Reading a nanobody interface on 3-oxoacyl-[acyl-carrier-protein] reductase

The target is 3-oxoacyl-[acyl-carrier-protein] reductase from Pseudomonadota, possibly one domain of it: MQDLKGKVVLITGASTGIGAAAARAFAAAGARVAVNYRSRKDEADQVVASIAAAGGEAKPFPADLTDTADADRMVRDVHAHFGRIDVLINNAGGMVRRSNVVDIDDELIDEVFKLNARSVIAVSRRVIPLMAPHGGSIINVTSQAARTGGGPGASLYAGCKGFVSTVTRTMAKELVPQKIRVNALAPGVIETPFHEGISSPDILQTFAKSIPMGRLGTADECVGALLFLASEAASGYVTGQVIEVNGGQIMP

The starting binder is a nanobody: QVQLVETGGGSVQAGDSLTLSCAASERNLSFYPVGWYRQVPGKEREPVAALVSDAGITNYADSVEGRFTISRDNAKNTMYLRMSSLKPEDTAVYYCAALDYNYGEGPKRYWGQGTQVTVSS

The two are predicted to dock like this:
Amino acid sequence: MQDLKGKVVLITGASTGIGAAAARAFAAAGARVAVNYRSRKDEADQVVASIAAAGGEAKPFPADLTDTADADRMVRDVHAHFGRIDVLINNAGGMVRRSNVVDIDDELIDEVFKLNARSVIAVSRRVIPLMAPHGGSIINVTSQAARTGGGPGASLYAGCKGFVSTVTRTMAKELVPQKIRVNALAPGVIETPFHEGISSPDILQTFAKSIPMGRLGTADECVGALLFLASEAASGYVTGQVIEVNGGQIMP
Amino acid sequence: QVQLVETGGGSVQAGDSLTLSCAASERNLSFYPVGWYRQVPGKEREPVAALVSDAGITNYADSVEGRFTISRDNAKNTMYLRMSSLKPEDTAVYYCAALDYNYGEGPKRYWGQGTQVTVSS
């Protein structure tokens, strides 16, 4: 993806997992990377240091994206440092806590919504005016749970990811005049190390039997879709789309 | 956090049966894929049985298949390992585990403290 060279990429939730893998890969493609994190400063610093050691450019930006004033400050700080934002990856999110619907309290509703759904809007609404003068790409990390409802106790998370998948389409239509493409990545179940012993009764390997490829994916295996969706040269006609990366677990 | 406590271990004779229990607190165990592991001193912890109820899959180590049964009682928030036809080589510390997976992040295993099973000739 040669056209990513010199581009500024903001990744929310970039200290671990898919976000960290994306930060490394975008920097390796020649992009300048803003690494957002909330609480895992050491992990975020390690991501930035590893990028610098490889000859790339990155900087950490702390923010709690459940606080919209903090999200606003983060976007200002990123723009002040790099002078532009060309790609936004809305990756911050998480389950918080599993619960049966009958047991959900109001605090959990608000927490899951703020983290997984509201944060996408809170960051995007501040990035869009900064991106509009030159266009760009917004990529929302949703989930296969948006389509399936997720596993046991995942109703709030799955609903919020449904929100994210749907607003991806709305934003895509709205932002065409500004030459901003908006797409989504829907990961399945992802881990870093994985053993191939299907006959083993390990919990993880037993769980993986439900996946046609017979294993969980890695964070690195999600990154190709992110690079593709960020590149105008590779995906300039792609907007409003959701790419499923799940080893065949679902095929919508 | 999932907190797991094993009970039901003890000393038995070869051929006997024993049922281990794993009670969960603070979280509903039915949300998670679950399993049993065992460890002989000086060796690595090895998987014995797994239950993934969302996928409807159980799995057993070859050495225990047909003799051990993993099950769960959601009302009691408890998982079980029913062990029959016990052999001296089944002597180990048995651990229960639950797997909390997240879409987009790596899964996390939660472990109990372990319970000793000793099978004598």

Residues are numbered sequentially along each chain, without an antibody numbering scheme. All structures and binding outcomes here are computed, and none has been checked by experiment.

The site has three parts. The target's Arg98 and Pro152 lie in loops that meet the binder's CDR1. A helical stretch around the target's Ile203, Thr206 and Phe207, with Asp202 just before it, faces CDR2 and the framework. The binder's CDR3 reaches toward the target's Gln144, Tyr157 and Gly188. The starting design is the first running best.

Trial 1. What happens with isoleucine in place of Val52, leucine in place of Ile57 and tyrosine in place of Arg109?

Result: Predicted affinity is about the same, and the starting design stays. Ile52 lies against the target's Thr206 and Phe207 as valine did, while Leu57 loses Lys209 and only grazes Thr206. Tyr109 trades a salt bridge with the target's Asp202 for hydrogen bonds to Asp202 and the Leu204 backbone, plus packing on Ile203. Gains and losses may cancel.

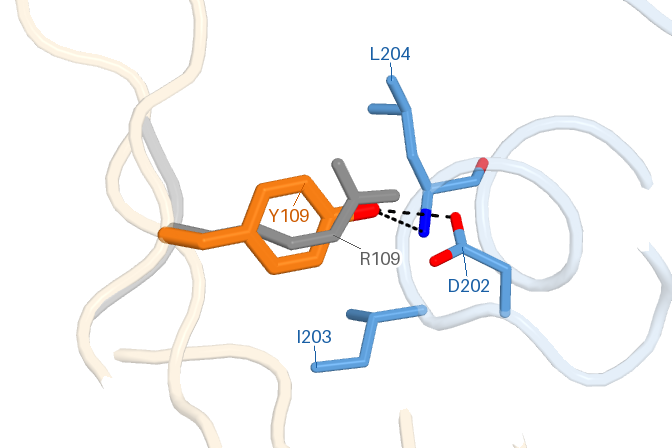
Tyrosine in place of Arg109 beside the target's Asp202, Ile203 and Leu204, with the old side chain gray, the new one orange and target residues blue. These views use one predicted model apiece and draw its polar contacts as dashes; the text counts only contacts that most of the models share.

Trial 2. How about alanine in place of Ser30, glutamate in place of Tyr32 and methionine in place of Glu105?

Result: This design is predicted to bind worse and is dropped. Ala30 and Glu32 both settle against the target's Pro152, but position 32 leaves Arg98, and the binder's Phe31 loses Ser99, Asn100 and Pro152. Met105, like the glutamate, makes only glancing contact. The disturbed seating of Phe31 is a plausible cost.

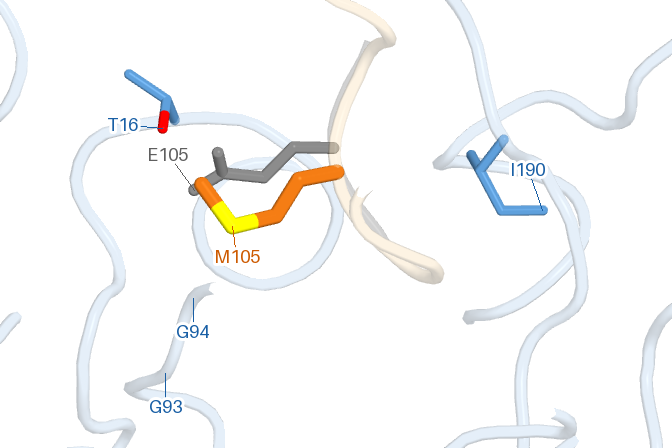
Methionine in place of Glu105, with the target's Thr16, Gly93, Gly94 and Ile190.

Trial 3. What follows from arginine in place of Tyr32, leucine in place of Ala50 and threonine in place of Glu105?

Result: Predicted affinity is far lower, so nothing is kept. Arg32 brings a positive charge close to the target's Arg98. Leu50 touches the target's Asp202 instead of Thr206, and the binder's Asn59 stops packing on Pro201 and Thr206. Thr105 hardly reaches the target. Charge repulsion and crowding by the larger leucine could both contribute.

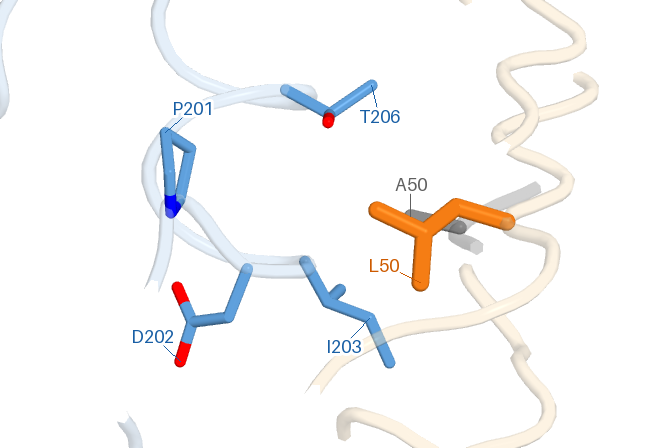
Leucine in place of Ala50, with the target's Pro201, Asp202, Ile203 and Thr206.

Trial 4. What about alanine in place of Pro33, aspartate in place of Gly106 and tyrosine in place of Arg109?

Result: This is a better predicted binder and becomes the running best. Ala33 rests on the target's Phe207, where proline only brushed Ile203. Asp106 hydrogen bonds to the target's Thr16, a side-chain bond that glycine cannot make. Tyr109 repeats its trial 1 contacts, and the binder's Thr58 and Tyr101 gain hydrogen bonds to Lys209 and Gly188. Since Tyr109 also appeared in a neutral trial, the credit belongs to the combination.

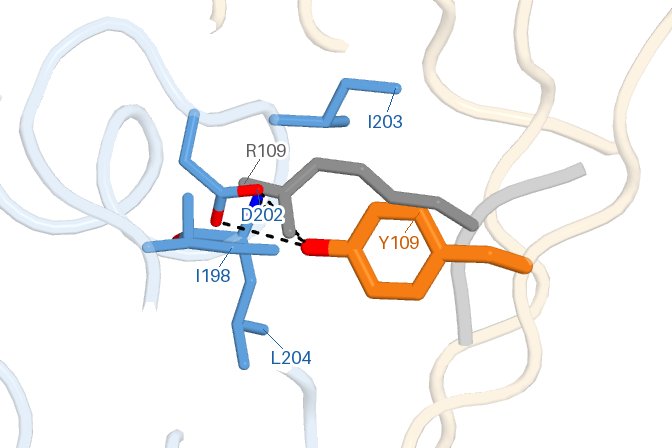
Tyrosine in place of Arg109, with the target's Ile198, Asp202, Ile203 and Leu204.

Trial 5. What do leucine in place of Ala33 and tyrosine in place of Asp100 do?

Result: The design is much less likely to bind, by the model, and is set aside. Leu33 adds contact with the target's Ile203. Tyr100 lies against the target's Arg98 but cannot form aspartate's salt bridge, and the binder's Tyr101 loses Gly188 and Val189. Added bulk seems a poor exchange for those interactions.

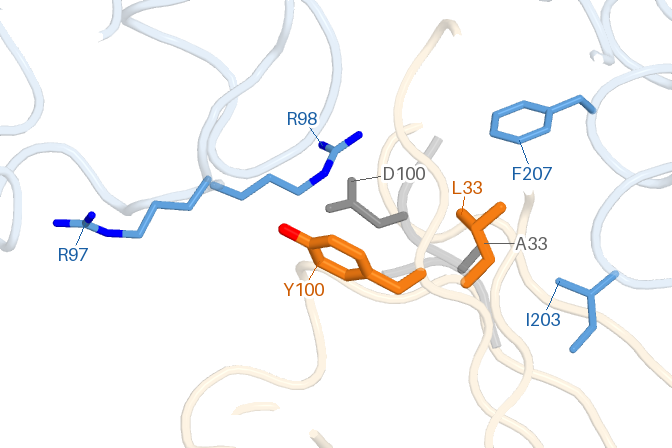
Leucine in place of Ala33 and tyrosine in place of Asp100, with the target's Arg97, Arg98, Ile203 and Phe207.

Trial 6. And glycine in place of Val34, with aspartate in place of Tyr109?

Result: This pair is predicted to bind far worse and is discarded. Position 34 only skims the target's Ile203 either way, though glycine could loosen the binder's fold. Asp109 gives up tyrosine's bonds and packing, and the binder's Tyr37 loses its hydrogen bond to Asp202. A short acid probably suits this already acidic spot poorly.

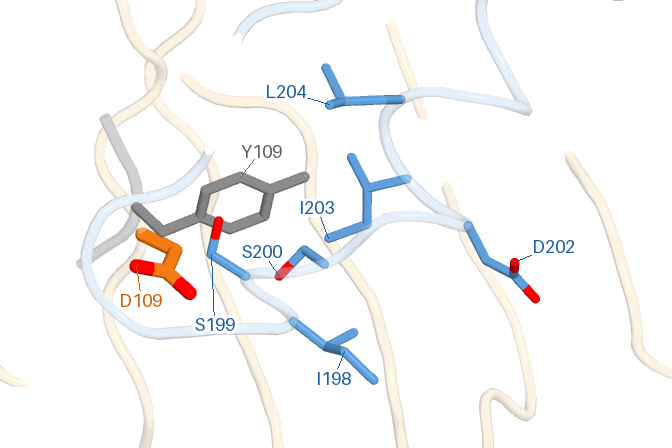
Aspartate in place of Tyr109, with the target's Ile198 to Ser200 and Asp202 to Leu204.

Trial 7. What comes of aspartate in place of Ala33, aspartate in place of Tyr103 and tyrosine in place of Asp106?

Result: The design is a far poorer predicted binder, and the running best stands. Asp33 loses the target's Phe207 and finds no stable partner. Asp103 hydrogen bonds to the target's Ser143 and Tyr157 but abandons the packing around Gln144 and Gly188. Tyr106 exchanges the Thr16 bond for contacts around Thr192. The whole binder shifts, making blame hard to place.

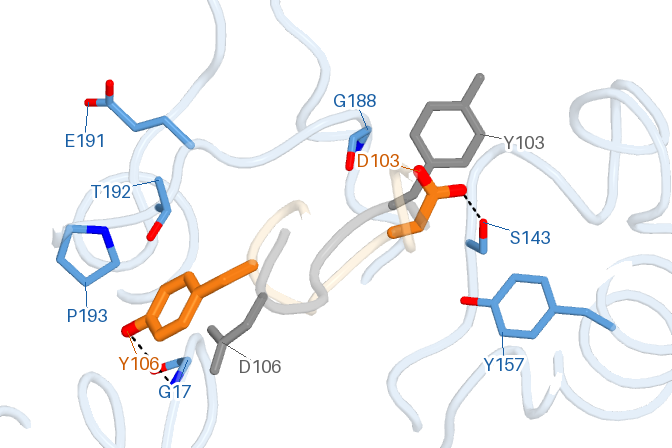
Aspartate in place of Tyr103 and tyrosine in place of Asp106, with target residues including Ser143, Tyr157, Gly188 and Thr192.

Trial 8. How does the design fare with glutamate in place of Ser53, methionine in place of Asp100 and serine in place of Tyr101?

Result: Predicted affinity is lower, and the substitutions are dropped. Glu53 holds no lasting contact, and Met100 touches the target's Arg98 without a salt bridge. Ser101 loses tyrosine's hydrogen bonds to the target's Gly188 and Ile190 backbone and its packing on Val189. Serine is presumably too short to span that gap.

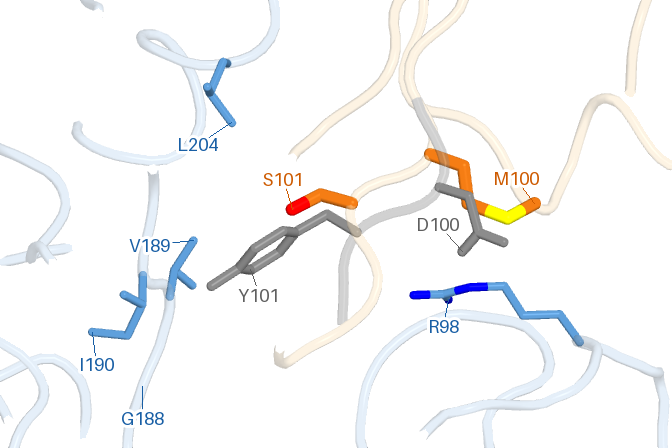
Serine in place of Tyr101 and methionine in place of Asp100, with the target's Arg98, Gly188 to Ile190 and Leu204.

Trial 9. What changes with valine in place of Phe31, alanine in place of Ser53 and leucine in place of Gly104?

Result: This one is predicted to bind worse and is not kept. Val31 retains most of phenylalanine's partners but misses the target's Asn100, while position 53 remains marginal. Leu104 gains almost nothing, and the binder's Tyr101 and Asn102 lose their hydrogen bonds to Gly188 and Tyr157. Replacing a flexible glycine may strain CDR3.

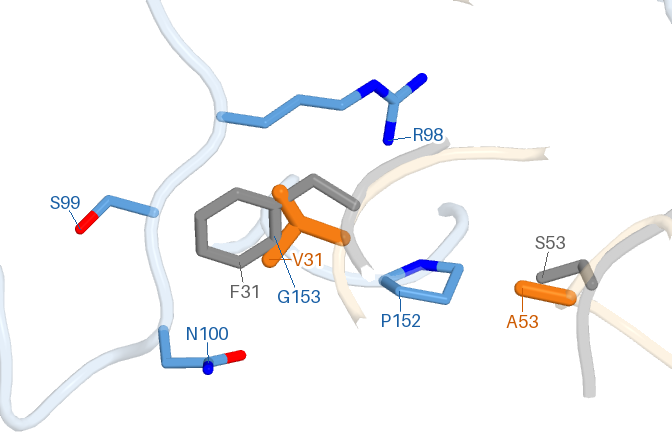
Valine in place of Phe31 and alanine in place of Ser53, with the target's Arg98 to Asn100, Pro152 and Gly153.

Trial 10. What of isoleucine in place of Val52, aspartate in place of Asn59 and isoleucine in place of Tyr109?

Result: Predicted affinity is much lower, leaving the running best unchanged. Ile52 keeps valine's partners. Asp59 gains a salt bridge to the target's Lys209 but loses hydrogen bonds to Ser200 and Thr206. Ile109, with no hydroxyl, lets go of the target's Asp202 and Leu204 and turns to Phe194 and Pro201. The new charge pair apparently cannot make up for the losses.

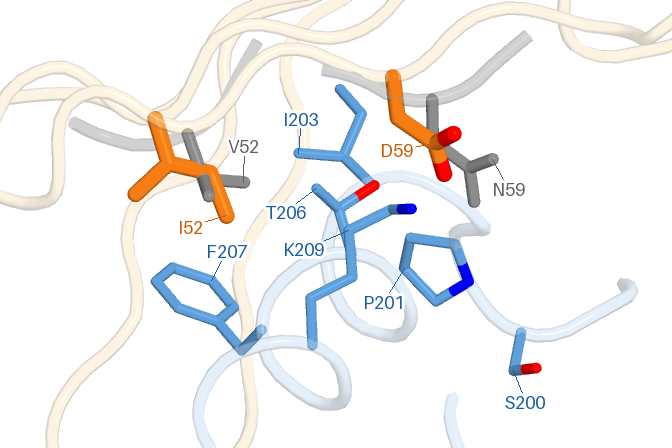
Aspartate in place of Asn59 and isoleucine in place of Val52, with target residues including Ser200, Thr206, Phe207 and Lys209.

Trial 11. What happens with aspartate in place of Asn102 and proline in place of Tyr103?

Result: The pair is predicted to bind better and becomes the running best. Asp102 gives up a hydrogen bond to the target's Tyr157 but gains one to the Gly151 backbone and a salt bridge with Arg98. Pro103 covers less of the target than tyrosine did, yet its backbone hydrogen bonds to Ser143 and Tyr157. Charge pairing and a stiffer loop may both help.

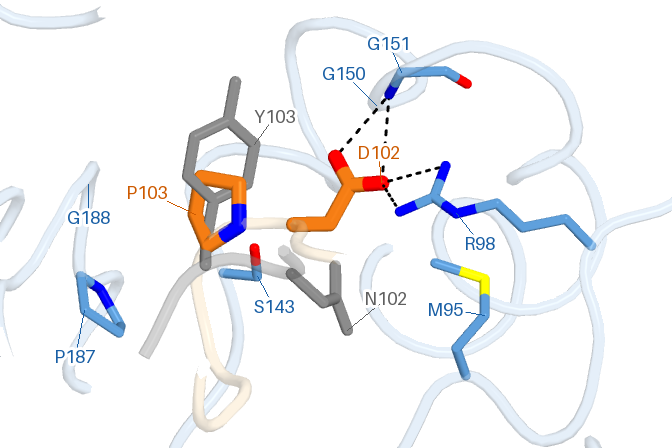
Proline in place of Tyr103 and aspartate in place of Asn102, with target residues including Met95, Arg98, Ser143 and Gly151.

Trial 12. What about arginine in place of Tyr32, threonine in place of Asp100 and aspartate in place of Pro103?

Result: The design is far less likely to bind, by the model, and is rejected. No reliable bound arrangement emerges, so there are no new contacts to read. Adding a positive charge near the target's Arg98 while removing one of its acidic partners may be costly, as may losing the proline.

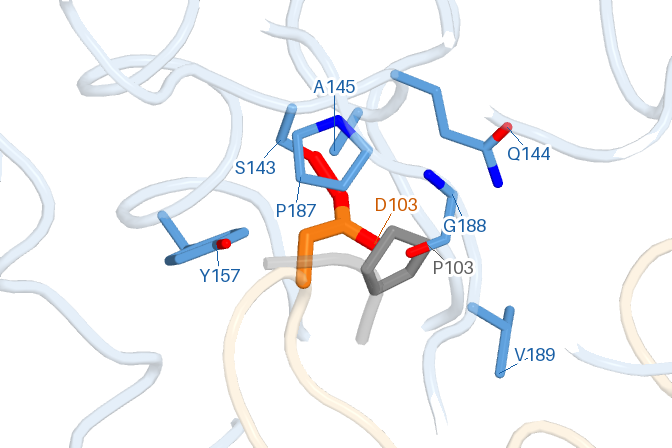
Aspartate in place of Pro103, with target residues including Ser143, Gln144, Tyr157 and Gly188.

Trial 13. How do phenylalanine in place of Tyr32 and leucine in place of Ile57 compare?

Result: Predicted affinity is essentially unchanged, and neither is carried forward. Tyr32 by now only grazes the target's Arg98, and Phe32 has no regular partner. Leu57 leans on the target's Lys209 as isoleucine did. Both swaps preserve the chemistry, which fits the outcome.

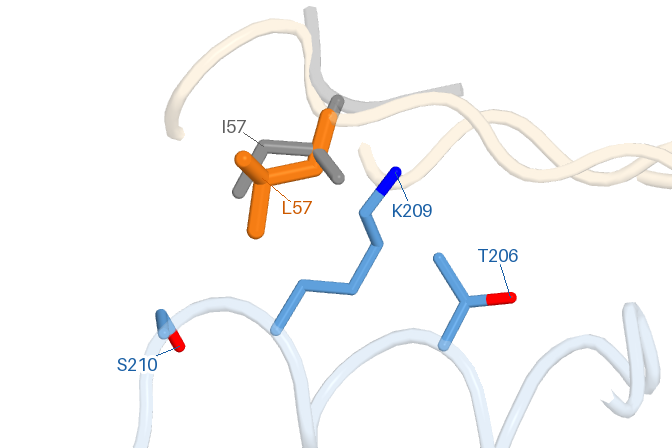
Leucine in place of Ile57, with the target's Thr206, Lys209 and Ser210.

Trial 14. What follows from threonine in place of Val34, tyrosine in place of Pro103 and arginine in place of Tyr109?

Result: This is a much poorer predicted binder and is set aside. Thr34 stays at the margin. Tyr103 regains the target's Ala145 and Val189 but lacks the bonds to Ser143 and Tyr157. Arg109 restores the Asp202 salt bridge while losing the target's His195, Ile203 and Leu204. Both reversions plausibly matter, though the threonine cannot be ruled out.

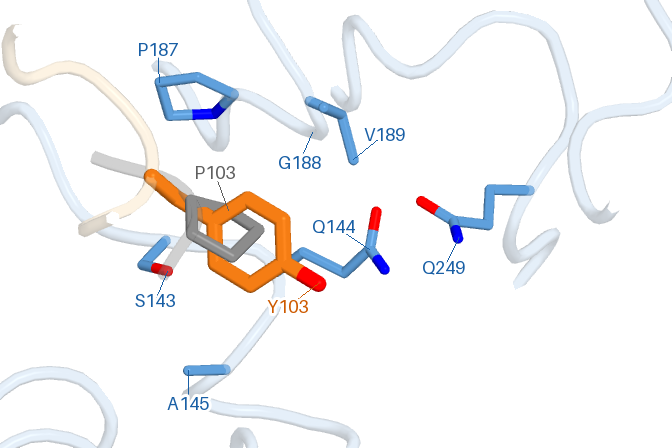
Tyrosine in place of Pro103, with target residues including Ser143, Ala145, Gly188 and Val189.

Trial 15. What do isoleucine in place of Val52, leucine in place of Ile57 and tyrosine in place of Lys108 do?

Result: Predicted affinity is higher, and this becomes the running best. Ile52 keeps the target's Thr206 and Phe207, and Leu57 now reaches Thr206 as well as Lys209, although the binder's Ala33 loses Phe207. Position 108 has no consistent target contact before or after. The contacts explain little of the gain, especially as Ile52 and Leu57 also appeared together in a neutral trial.

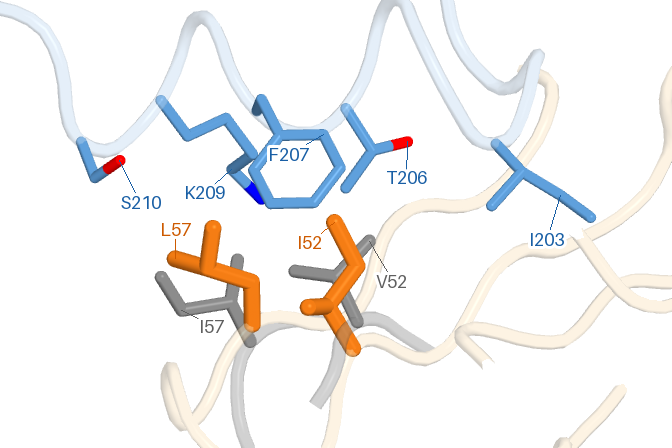
Isoleucine in place of Val52 and leucine in place of Ile57, with the target's Ile203, Thr206, Phe207, Lys209 and Ser210.

Trial 16. And lysine in place of Gly35, phenylalanine in place of Leu57 and serine in place of Tyr101?

Result: The design is predicted to bind far worse and is dropped. The model cannot place it on the target with confidence. Lysine may not fit where glycine sat beside the target's Ile203, and serine lacks tyrosine's reach, but the three effects cannot be separated.

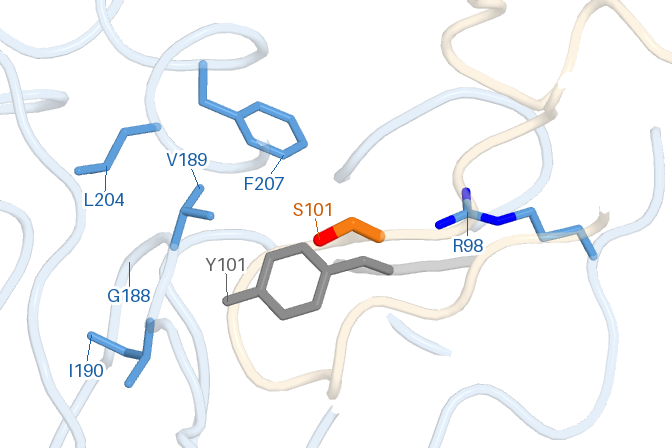
Serine in place of Tyr101, with the target's Arg98, Gly188 to Ile190, Leu204 and Phe207.

The overall best is the trial 15 design, carrying Ala33, Ile52, Leu57, Asp102, Pro103, Asp106, Tyr108 and Tyr109. It is predicted to bind far better than the start, with a confidently modelled interface.

Its sequence is: QVQLVETGGGSVQAGDSLTLSCAASERNLSFYAVGWYRQVPGKEREPVAALISDAGLTNYADSVEGRFTISRDNAKNTMYLRMSSLKPEDTAVYYCAALDYDPGEDPYYYWGQGTQVTVSS

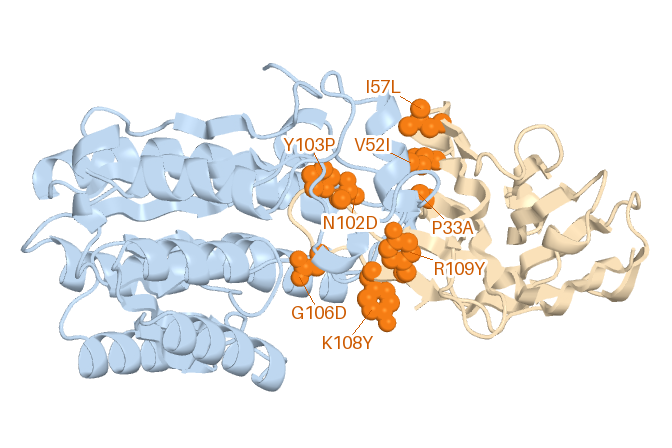
The final complex, with the target pale blue, the binder pale orange and side chains that differ from the start as orange spheres.

So what does this target want? The substitutions came in groups, so each preference is an inference. The predictions favor acidic side chains around the target's Arg98, supplied by the binder's Asp100, Asp102 and Glu105, with Phe31 lying across the neighboring loops. Further along CDR3 they favor Tyr101 reaching the target's Gly188 and Ile190 backbone, a compact Pro103 by Ser143 and Tyr157, glycine at 104, and Asp106 bonding to Thr16.

Along the target's helix, the predictions favor small binder residues at 33 and 50, branched hydrophobic ones at 52 and 57, and Asn59 bonding to Ser200 and Thr206. The binder's Tyr37 and Tyr109 each combine packing on the target's Ile203 with a hydrogen bond to Asp202. The predictions weigh against arginine at binder position 32, losing the acid at 100, shrinking Tyr101, aspartate at 103, and replacing Tyr109 with a side chain that cannot both pack and hydrogen bond there.